Researcher: The target is a MarR family winged helix-turn-helix transcriptional regulator from Burkholderiales: MNDQAGSGHIDLRDQPGHLIRRAHQIAIAVFHHHLGREVTPIQYAVLRILQDSPGIDQVTLARQAALDTSTTADIAARLDAKGWIERQVLARGQRSLRLTPQGAAILAELVPAIRSVQAELLGRLADDEQAELLRLLRKFAGEDAAADE

The starting minibinder is: MDYEEIDREVSEAMEESVEAAFEYLKARGFDDEQFFDWILEHAVFLGAPPEVFEEIRRLLREARERRARQ

Here is the predicted structure of the unmutated complex.
Amino acid sequence: MNDQAGSGHIDLRDQPGHLIRRAHQIAIAVFHHHLGREVTPIQYAVLRILQDSPGIDQVTLARQAALDTSTTADIAARLDAKGWIERQVLARGQRSLRLTPQGAAILAELVPAIRSVQAELLGRLADDEQAELLRLLRKFAGEDAAADE
Amino acid sequence: MDYEEIDREVSEAMEESVEAAFEYLKARGFDDEQFFDWILEHAVFLGAPPEVFEEIRRLLREARERRARQ
Repeated sequence: MNDQAGSGHIDLRDQPGHLIRRAHQIAIAVFHHHLGREVTPIQYAVLRILQDSPGIDQVTLARQAALDTSTTADIAARLDAKGWIERQVLARGQRSLRLTPQGAAILAELVPAIRSVQAELLGRLADDEQAELLRLLRKFAGEDAAADE
Repeated sequence: MDYEEIDREVSEAMEESVEAAFEYLKARGFDDEQFFDWILEHAVFLGAPPEVFEEIRRLLREARERRARQ
């Protein structure tokens, strides 16, 4: 009788999906520790995308944020309600998204906290390991060849 | 507040229901809008199906309606 009920399974500690889930939990905790609960990581990412690409529409935002369009609309509505973004209707009914002055100011205020998140999140690693992790994560996510749009 | 613990506990509560996750976050001091922000973030990460997102929206709407009556 083969007693390998887990026979053929890769050690959980060597499975990237498990490691990514664990790393994400750590990243969320570190983010919230420094930024509080008024801004979530996805909200921050959306604000940064709009800082870098003002005037894009919701479909483009969803693609850049790697979210479906319904979820993106929910997030955009929340940021609009906070007064941090605005949505303008363009000539053909499409909506252009951009930061408000308040949204830009909030992002600027977050810089020290975001730098603290970066330092704490990577702080378990030596400098060369930090650079290698970032290189490998970009490669894993398909972002190592060029800036995306 | 230990946000690593919160993330784990919300995941466990979501296995039962969106309402259980809502009650957990409310007990930890999240208001209705913070609930939406953070439970939505969690549902996105887990790749939750569309019906979970509809339930999150429904709970937020109901919470807002209750507050408006007070």

Modeller: All structures here are computed, so every effect on binding is a prediction rather than a measurement.

Researcher: Does the W38N variant bind the target more tightly than the starting design does?

Modeller: No, less tightly, by prediction. Trp38, in the binder's third helix, rests against the target's His32 and Arg37. With asparagine there is no reliable bound pose, possibly because the small amide cannot replace the broad indole surface. The starting sequence remains the working design.

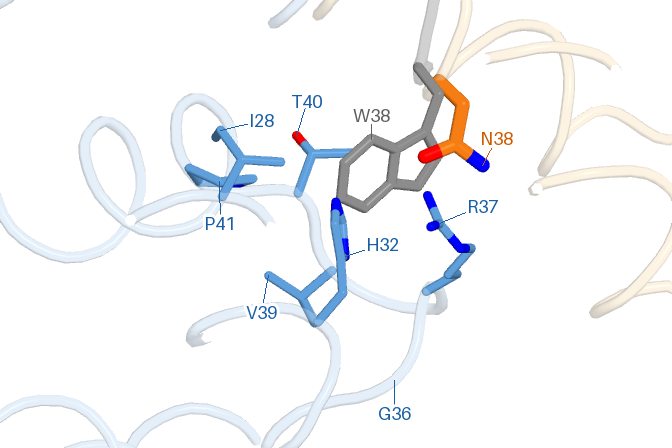
W38N is shown with the old side chain gray, the new one orange and target residues, including His32 and Arg37, blue. The close-ups each come from a single predicted structure, whose polar contacts are dashed; some don't hold up in repeat predictions, and the text doesn't count them.

Researcher: Would F45K together with R57Q improve, impair or maintain binding?

Modeller: The pair likely impairs it. The binder's Phe45, in helix 3, lies against target His24, and its Arg57, in helix 4, forms a salt bridge with target Asp74. The mutant cannot be placed with confidence, and this design alone cannot separate the loss of the ring from the changes in charge.

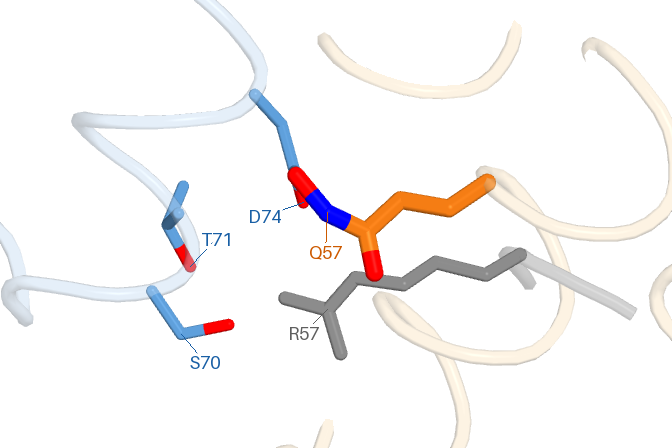
R57Q, one of the two mutations, appears beside target Ser70, Thr71 and Asp74.

Researcher: Does R57Q alone bring about stronger binding?

Modeller: No, predicted binding weakens, and the pose is again uncertain. Neutral glutamine cannot form a salt bridge with target Asp74, which suggests that this charge pair matters. Whether F45K is harmful by itself stays open.

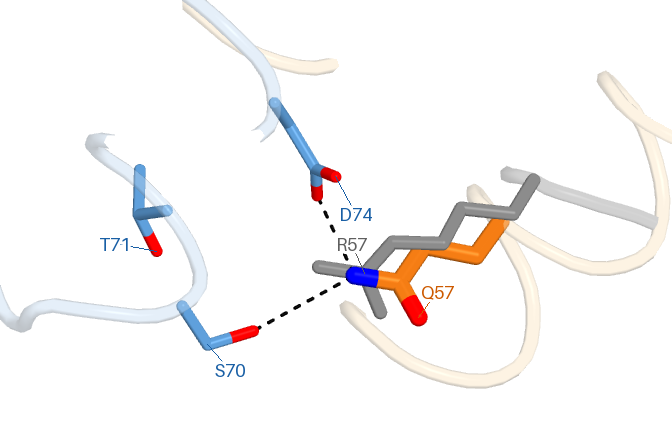
R57Q is shown near target Asp74, Ser70 and Thr71.

Researcher: If Q34E were made, would binding suffer?

Modeller: No, it is expected to hold steady. Binder Gln34, in helix 3, touches target Arg37 and hydrogen bonds to target Glu38. Glutamate trades that bond for a salt bridge with Arg37, while the backbone of binder Arg28 loses its hydrogen bond to the same arginine. These changes may cancel, and glutamine stays.

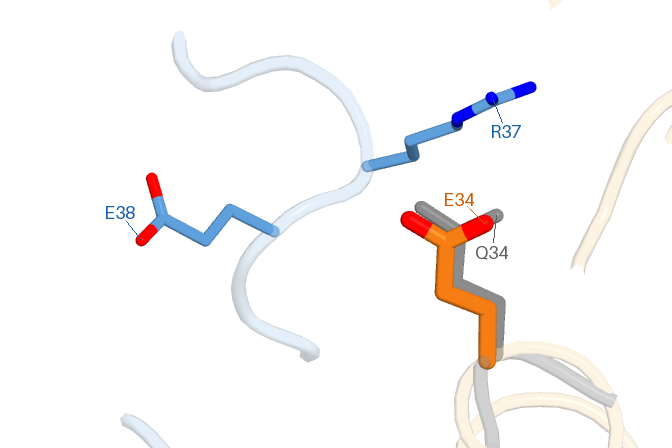
Q34E is shown with target Arg37 and Glu38.

Researcher: Weaker or stronger: the binder with E41D?

Modeller: Neither, as modelled. Binder Glu41, in helix 3, hydrogen bonds to the target's Thr40 and the backbone of its Ile42. The shorter aspartate keeps both bonds, with some packing shifting from target Pro41 to Thr40. Either acid seems to reach, and the working design is unchanged.

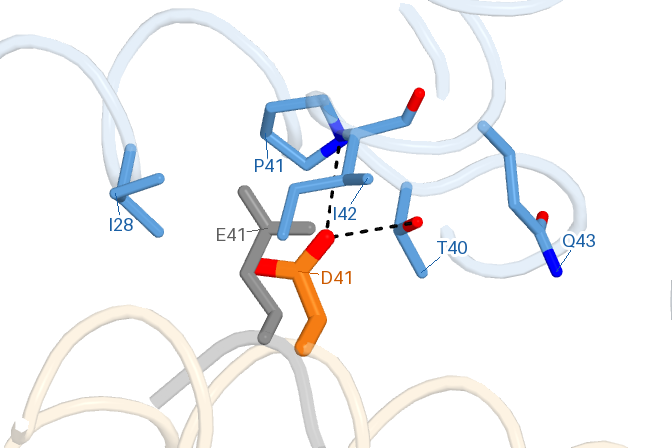
E41D appears alongside target Thr40, Pro41 and Ile42.

Researcher: Does the D7V variant bind more tightly than the working design?

Modeller: Yes, more tightly, in the prediction. Asp7, in the binder's first helix, only grazes target Gln25, whereas valine nestles against the target's Gln25, Ile28 and Ala29. A branched hydrocarbon probably suits this largely nonpolar patch better than a carboxylate that prefers water. D7V joins the working design.

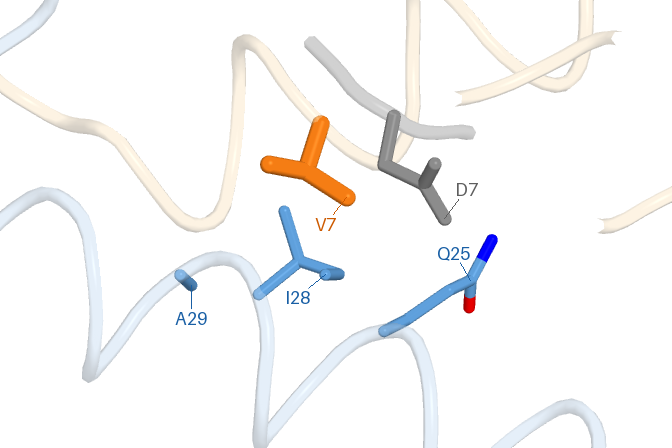
D7V is shown facing target Gln25, Ile28 and Ala29.

Researcher: What is your estimate for R8Y: does it improve, impair or maintain binding?

Modeller: It likely maintains it. At this helix 1 position, arginine and tyrosine alike hardly reach target Gln25, so the ring apparently finds little to engage. The binder keeps Arg8.

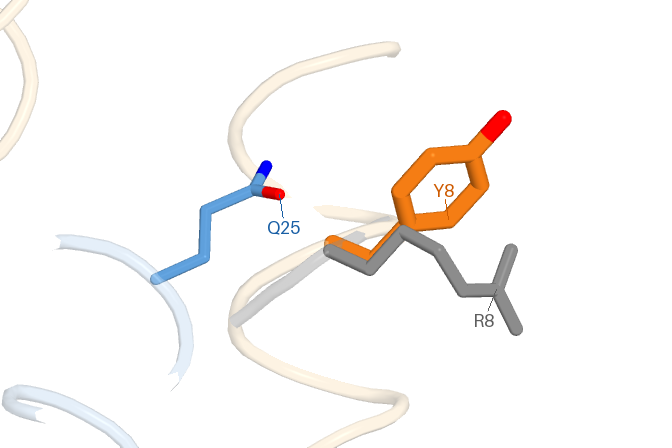
R8Y is shown with target Gln25.

Researcher: Does D37L lead to stronger binding?

Modeller: No, computed binding weakens sharply. Binder Asp37, in helix 3, hydrogen bonds to target Gln43 and forms salt bridges with target Arg78 and Lys82. Leucine can do neither, and no dependable pose emerges. A hydrocarbon presumably leaves this polar, positively charged site unsatisfied, so aspartate stays.

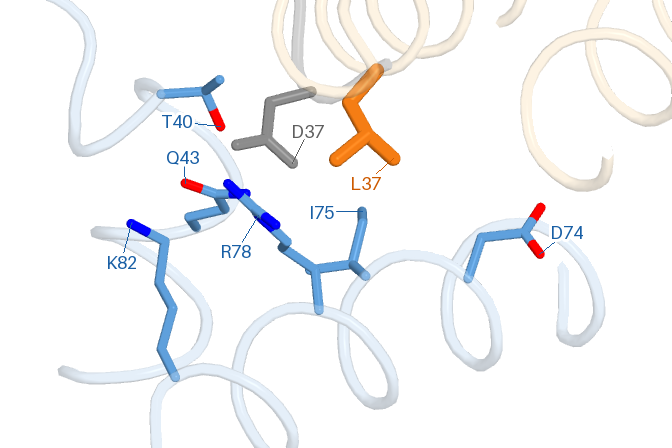
D37L appears among target Gln43, Arg78 and Lys82.

Researcher: Would binding suffer if S11E and E41D were made together?

Modeller: No, it is predicted to improve. Binder Ser11, in helix 1, scarcely meets target Gln25, while the longer glutamate lies against it and makes a hydrogen bond. Binder Asp41 preserves the bonds to target Thr40 and Ile42. Since E41D alone is neutral in the starting design, S11E is the likelier source of the gain, though it is not tested separately. Both mutations carry forward.

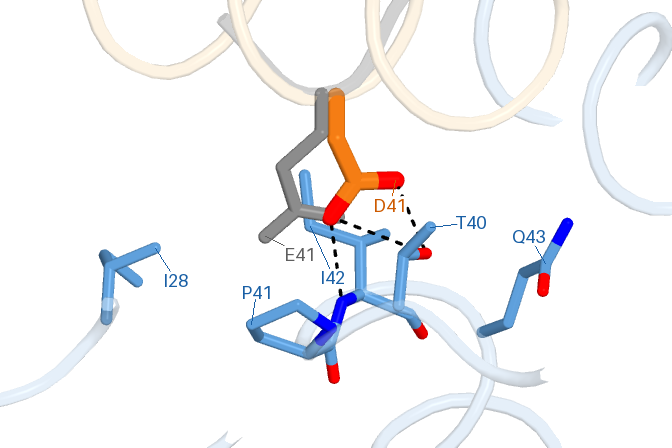
E41D, one of the paired mutations, is shown with target Thr40, Pro41 and Ile42.

Researcher: Is the binder weaker or stronger with G29W?

Modeller: Much weaker, by prediction. Gly29 sits in a binder loop, where its backbone hydrogen bonds to target Arg37. With tryptophan, the bound arrangement is uncertain. The loop may need glycine's backbone freedom, or may lack room for a large ring. Glycine is retained.

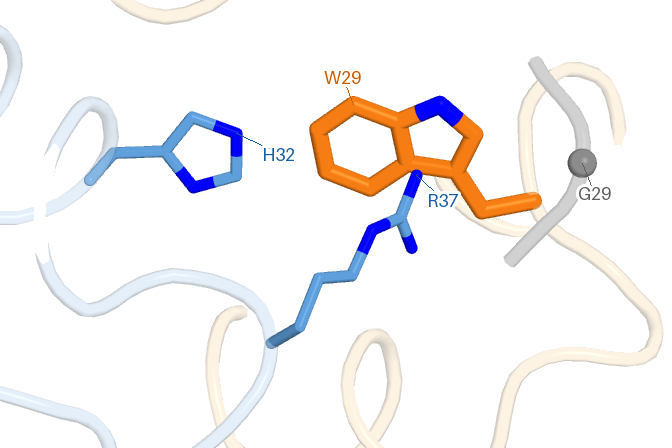
G29W is shown near target His32 and Arg37.

Researcher: Does the D37N variant hold the target more tightly?

Modeller: No, far less tightly, as modelled. Asparagine keeps the hydrogen bond to target Gln43 and makes one to target Arg78, but the salt bridges to that arginine and target Lys82 disappear. Because the shape is nearly unchanged, this result and D37L both point to the negative charge of binder Asp37, which stays.

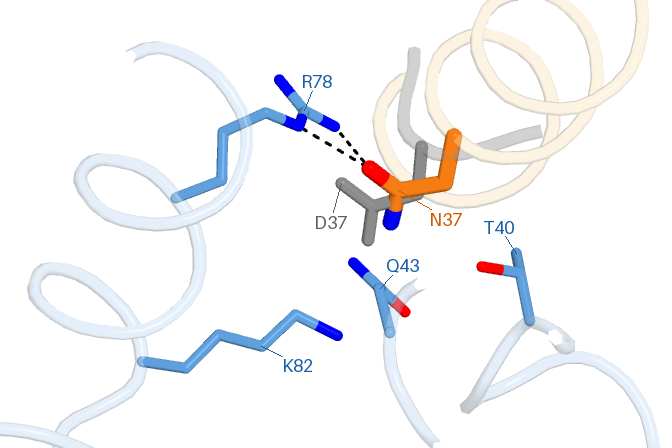
D37N appears with target Gln43, Arg78 and Lys82.

Researcher: Do you expect Q34R to improve, impair or maintain binding?

Modeller: It likely impairs it severely. Like glutamine, arginine touches target Arg37, and it adds a salt bridge with target Glu38. However, the binder's Tyr3 and Trp38 lose their contacts with Arg37, including a hydrogen bond to its backbone. A second positive charge may unsettle that target arginine and outweigh the new bridge. The mutation is dropped.

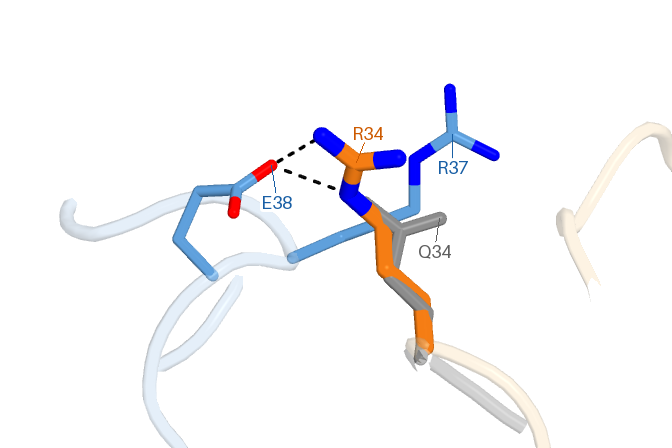
Q34R is shown beside target Arg37 and Glu38.

Researcher: Does H42T give stronger binding than the working design?

Modeller: Yes, stronger binding is predicted. Neither histidine nor threonine at this helix 3 position makes lasting contact with the target. Elsewhere, binder Glu33 gains a backbone hydrogen bond to target Arg78, so the effect may be indirect, but the contacts do not show how. H42T enters the working design.

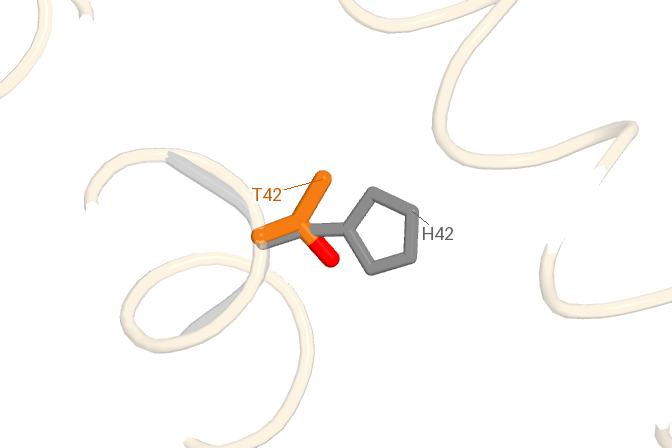
H42T is shown with no target residue close enough to draw.

Researcher: If Q34D were made, would binding suffer?

Modeller: Yes, it is expected to suffer. Binder Gln34 here hydrogen bonds to target Glu38, whereas aspartate leans on target Arg37 without forming a salt bridge. Binder Glu33 also loses its backbone bond to target Arg78, and binder Val44 leaves target Leu67. Aspartate may be too short to compensate as glutamate does, and it is not kept.

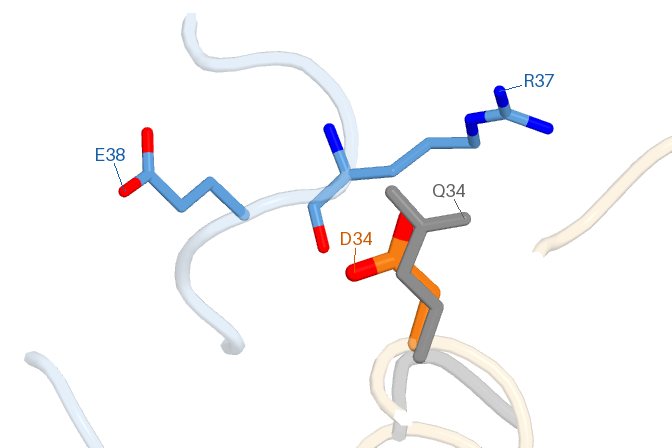
Q34D appears next to target Arg37 and Glu38.

Researcher: Weaker or stronger: the binder with E11Y and W38T?

Modeller: Far weaker, in the prediction. Binder Glu11 now hydrogen bonds to target His24 and Gln25, while tyrosine merely rests on Gln25. Binder Trp38 covers target His32, while threonine just brushes target Thr40. The binder's Tyr3 also parts from target Ala29 and His33, and its Gln34 from target Glu38. The result echoes W38N, but either mutation could be responsible, and neither is kept.

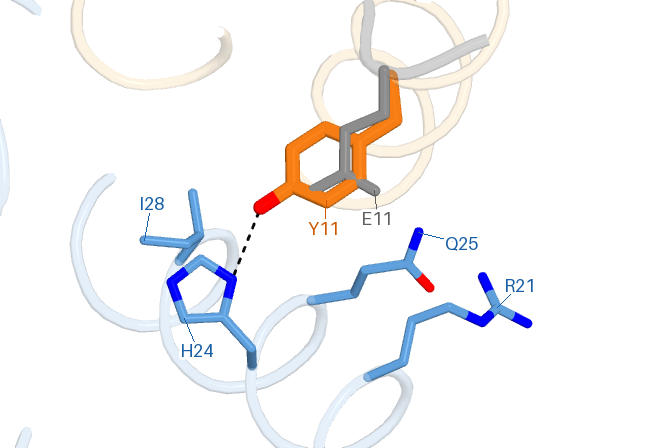
E11Y, one of the two mutations, is shown with target Arg21, His24, Gln25 and Ile28.

Researcher: Does Q34E make the present working design bind more tightly?

Modeller: No, just as tightly, by prediction. The hydrogen bond to target Glu38 gives way to packing and a salt bridge with target Arg37, while binder Glu33 loses its backbone bond to target Arg78. This looks like another even trade, so glutamine stays.

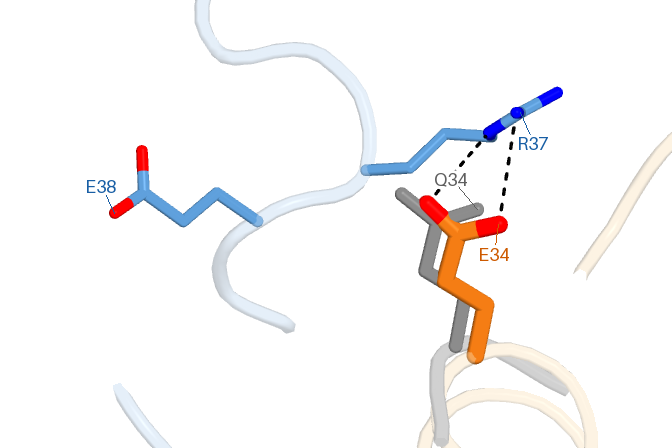
Q34E is shown alongside target Arg37 and Glu38.

Researcher: Would F35I improve, impair or maintain binding?

Modeller: It likely improves it greatly. Neither phenylalanine nor isoleucine at this helix 3 position touches the target consistently, and the one new contact, binder Met1 against target Arg37, hardly explains so large a gain. The smaller side chain might change how the binder's helices settle together, but that is conjecture. F35I carries forward.

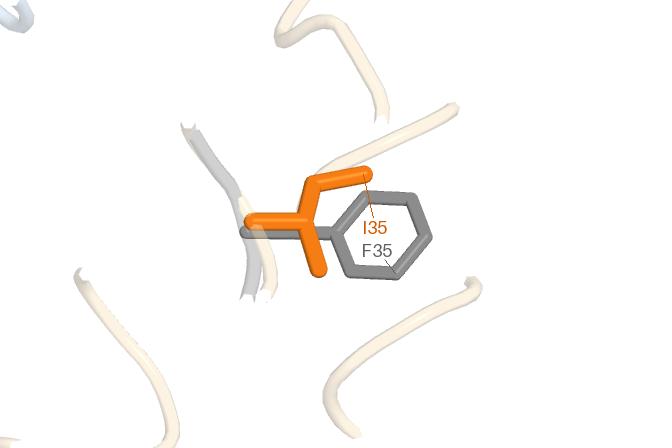
F35I is shown without target residues, as none lies near enough.

Researcher: Does V7H bring about stronger binding?

Modeller: No, modelled binding weakens greatly. Binder Val7 fits against target Gln25, Ile28 and Ala29, but histidine retains only Ile28. Binder Glu11 loses its hydrogen bond to target Gln25, and binder Met1 leaves target Arg37. Like the original aspartate, histidine seems too polar or poorly shaped for this patch. Valine stays.

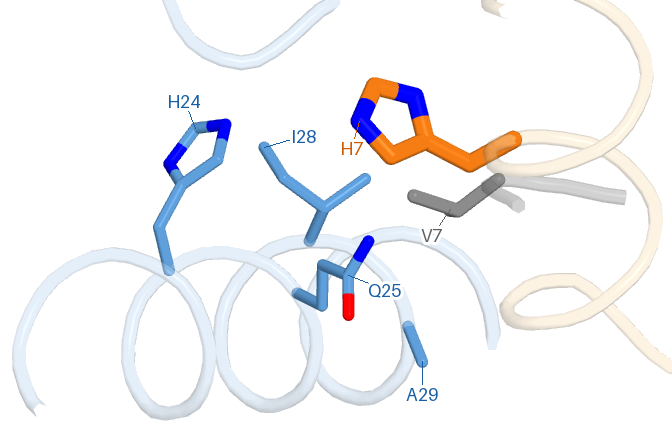
V7H appears with target His24, Gln25, Ile28 and Ala29.

Researcher: With F35I in place, would binding suffer from Q34E?

Modeller: No, it is predicted to hold steady. Glutamate keeps glutamine's contact with target Arg37 and adds a salt bridge to it, while binder Met1 loses touch with that arginine. The extra charge pair again brings no apparent net benefit, and the working design keeps Gln34.

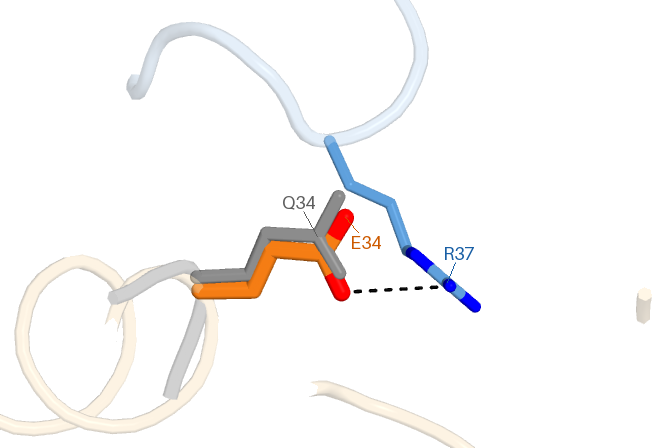
Q34E is shown beside target Arg37.

Researcher: Which design is the best overall?

Modeller: The one carrying D7V, S11E, F35I, E41D and H42T. It has a confidently modelled interface and is predicted to bind far better than the start: MDYEEIVREVEEAMEESVEAAFEYLKARGFDDEQIFDWILDTAVFLGAPPEVFEEIRRLLREARERRARQ

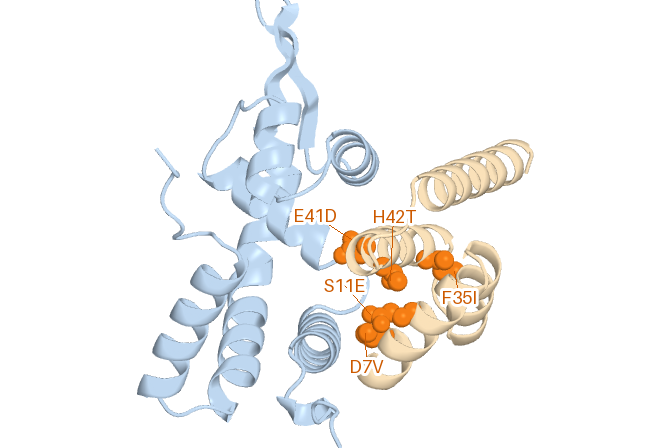
The whole final complex is shown with the target pale blue, the binder pale orange and the side chains that differ from the start as orange spheres.

Researcher: What does this target want from a binder?

Modeller: The predictions favor an acidic third helix, above all Asp37 facing the target's Gln43, Arg78 and Lys82. Binder position 41 accepts either acid for bonding to target Thr40 and Ile42. The binder's large aromatic Trp38 is favored against target His32, and its positive Arg57 opposite target Asp74. Its Leu40, Val44 and Phe45 add nonpolar packing, although none is tested alone.

On helix 1, the predictions favor a compact nonpolar residue at position 7, against target Ile28 and Ala29, and probably glutamate at 11 to reach target Gln25. Binder Ile35 and Thr42 are also preferred, despite making no steady target contact.

They argue against removing the charge at binder position 37 or 57, shrinking Trp38 to a small polar residue, replacing Gly29 with a bulky one, or putting aspartate or histidine at 7. At binder position 34, they favor glutamine and glutamate about equally, while aspartate and especially arginine are best avoided.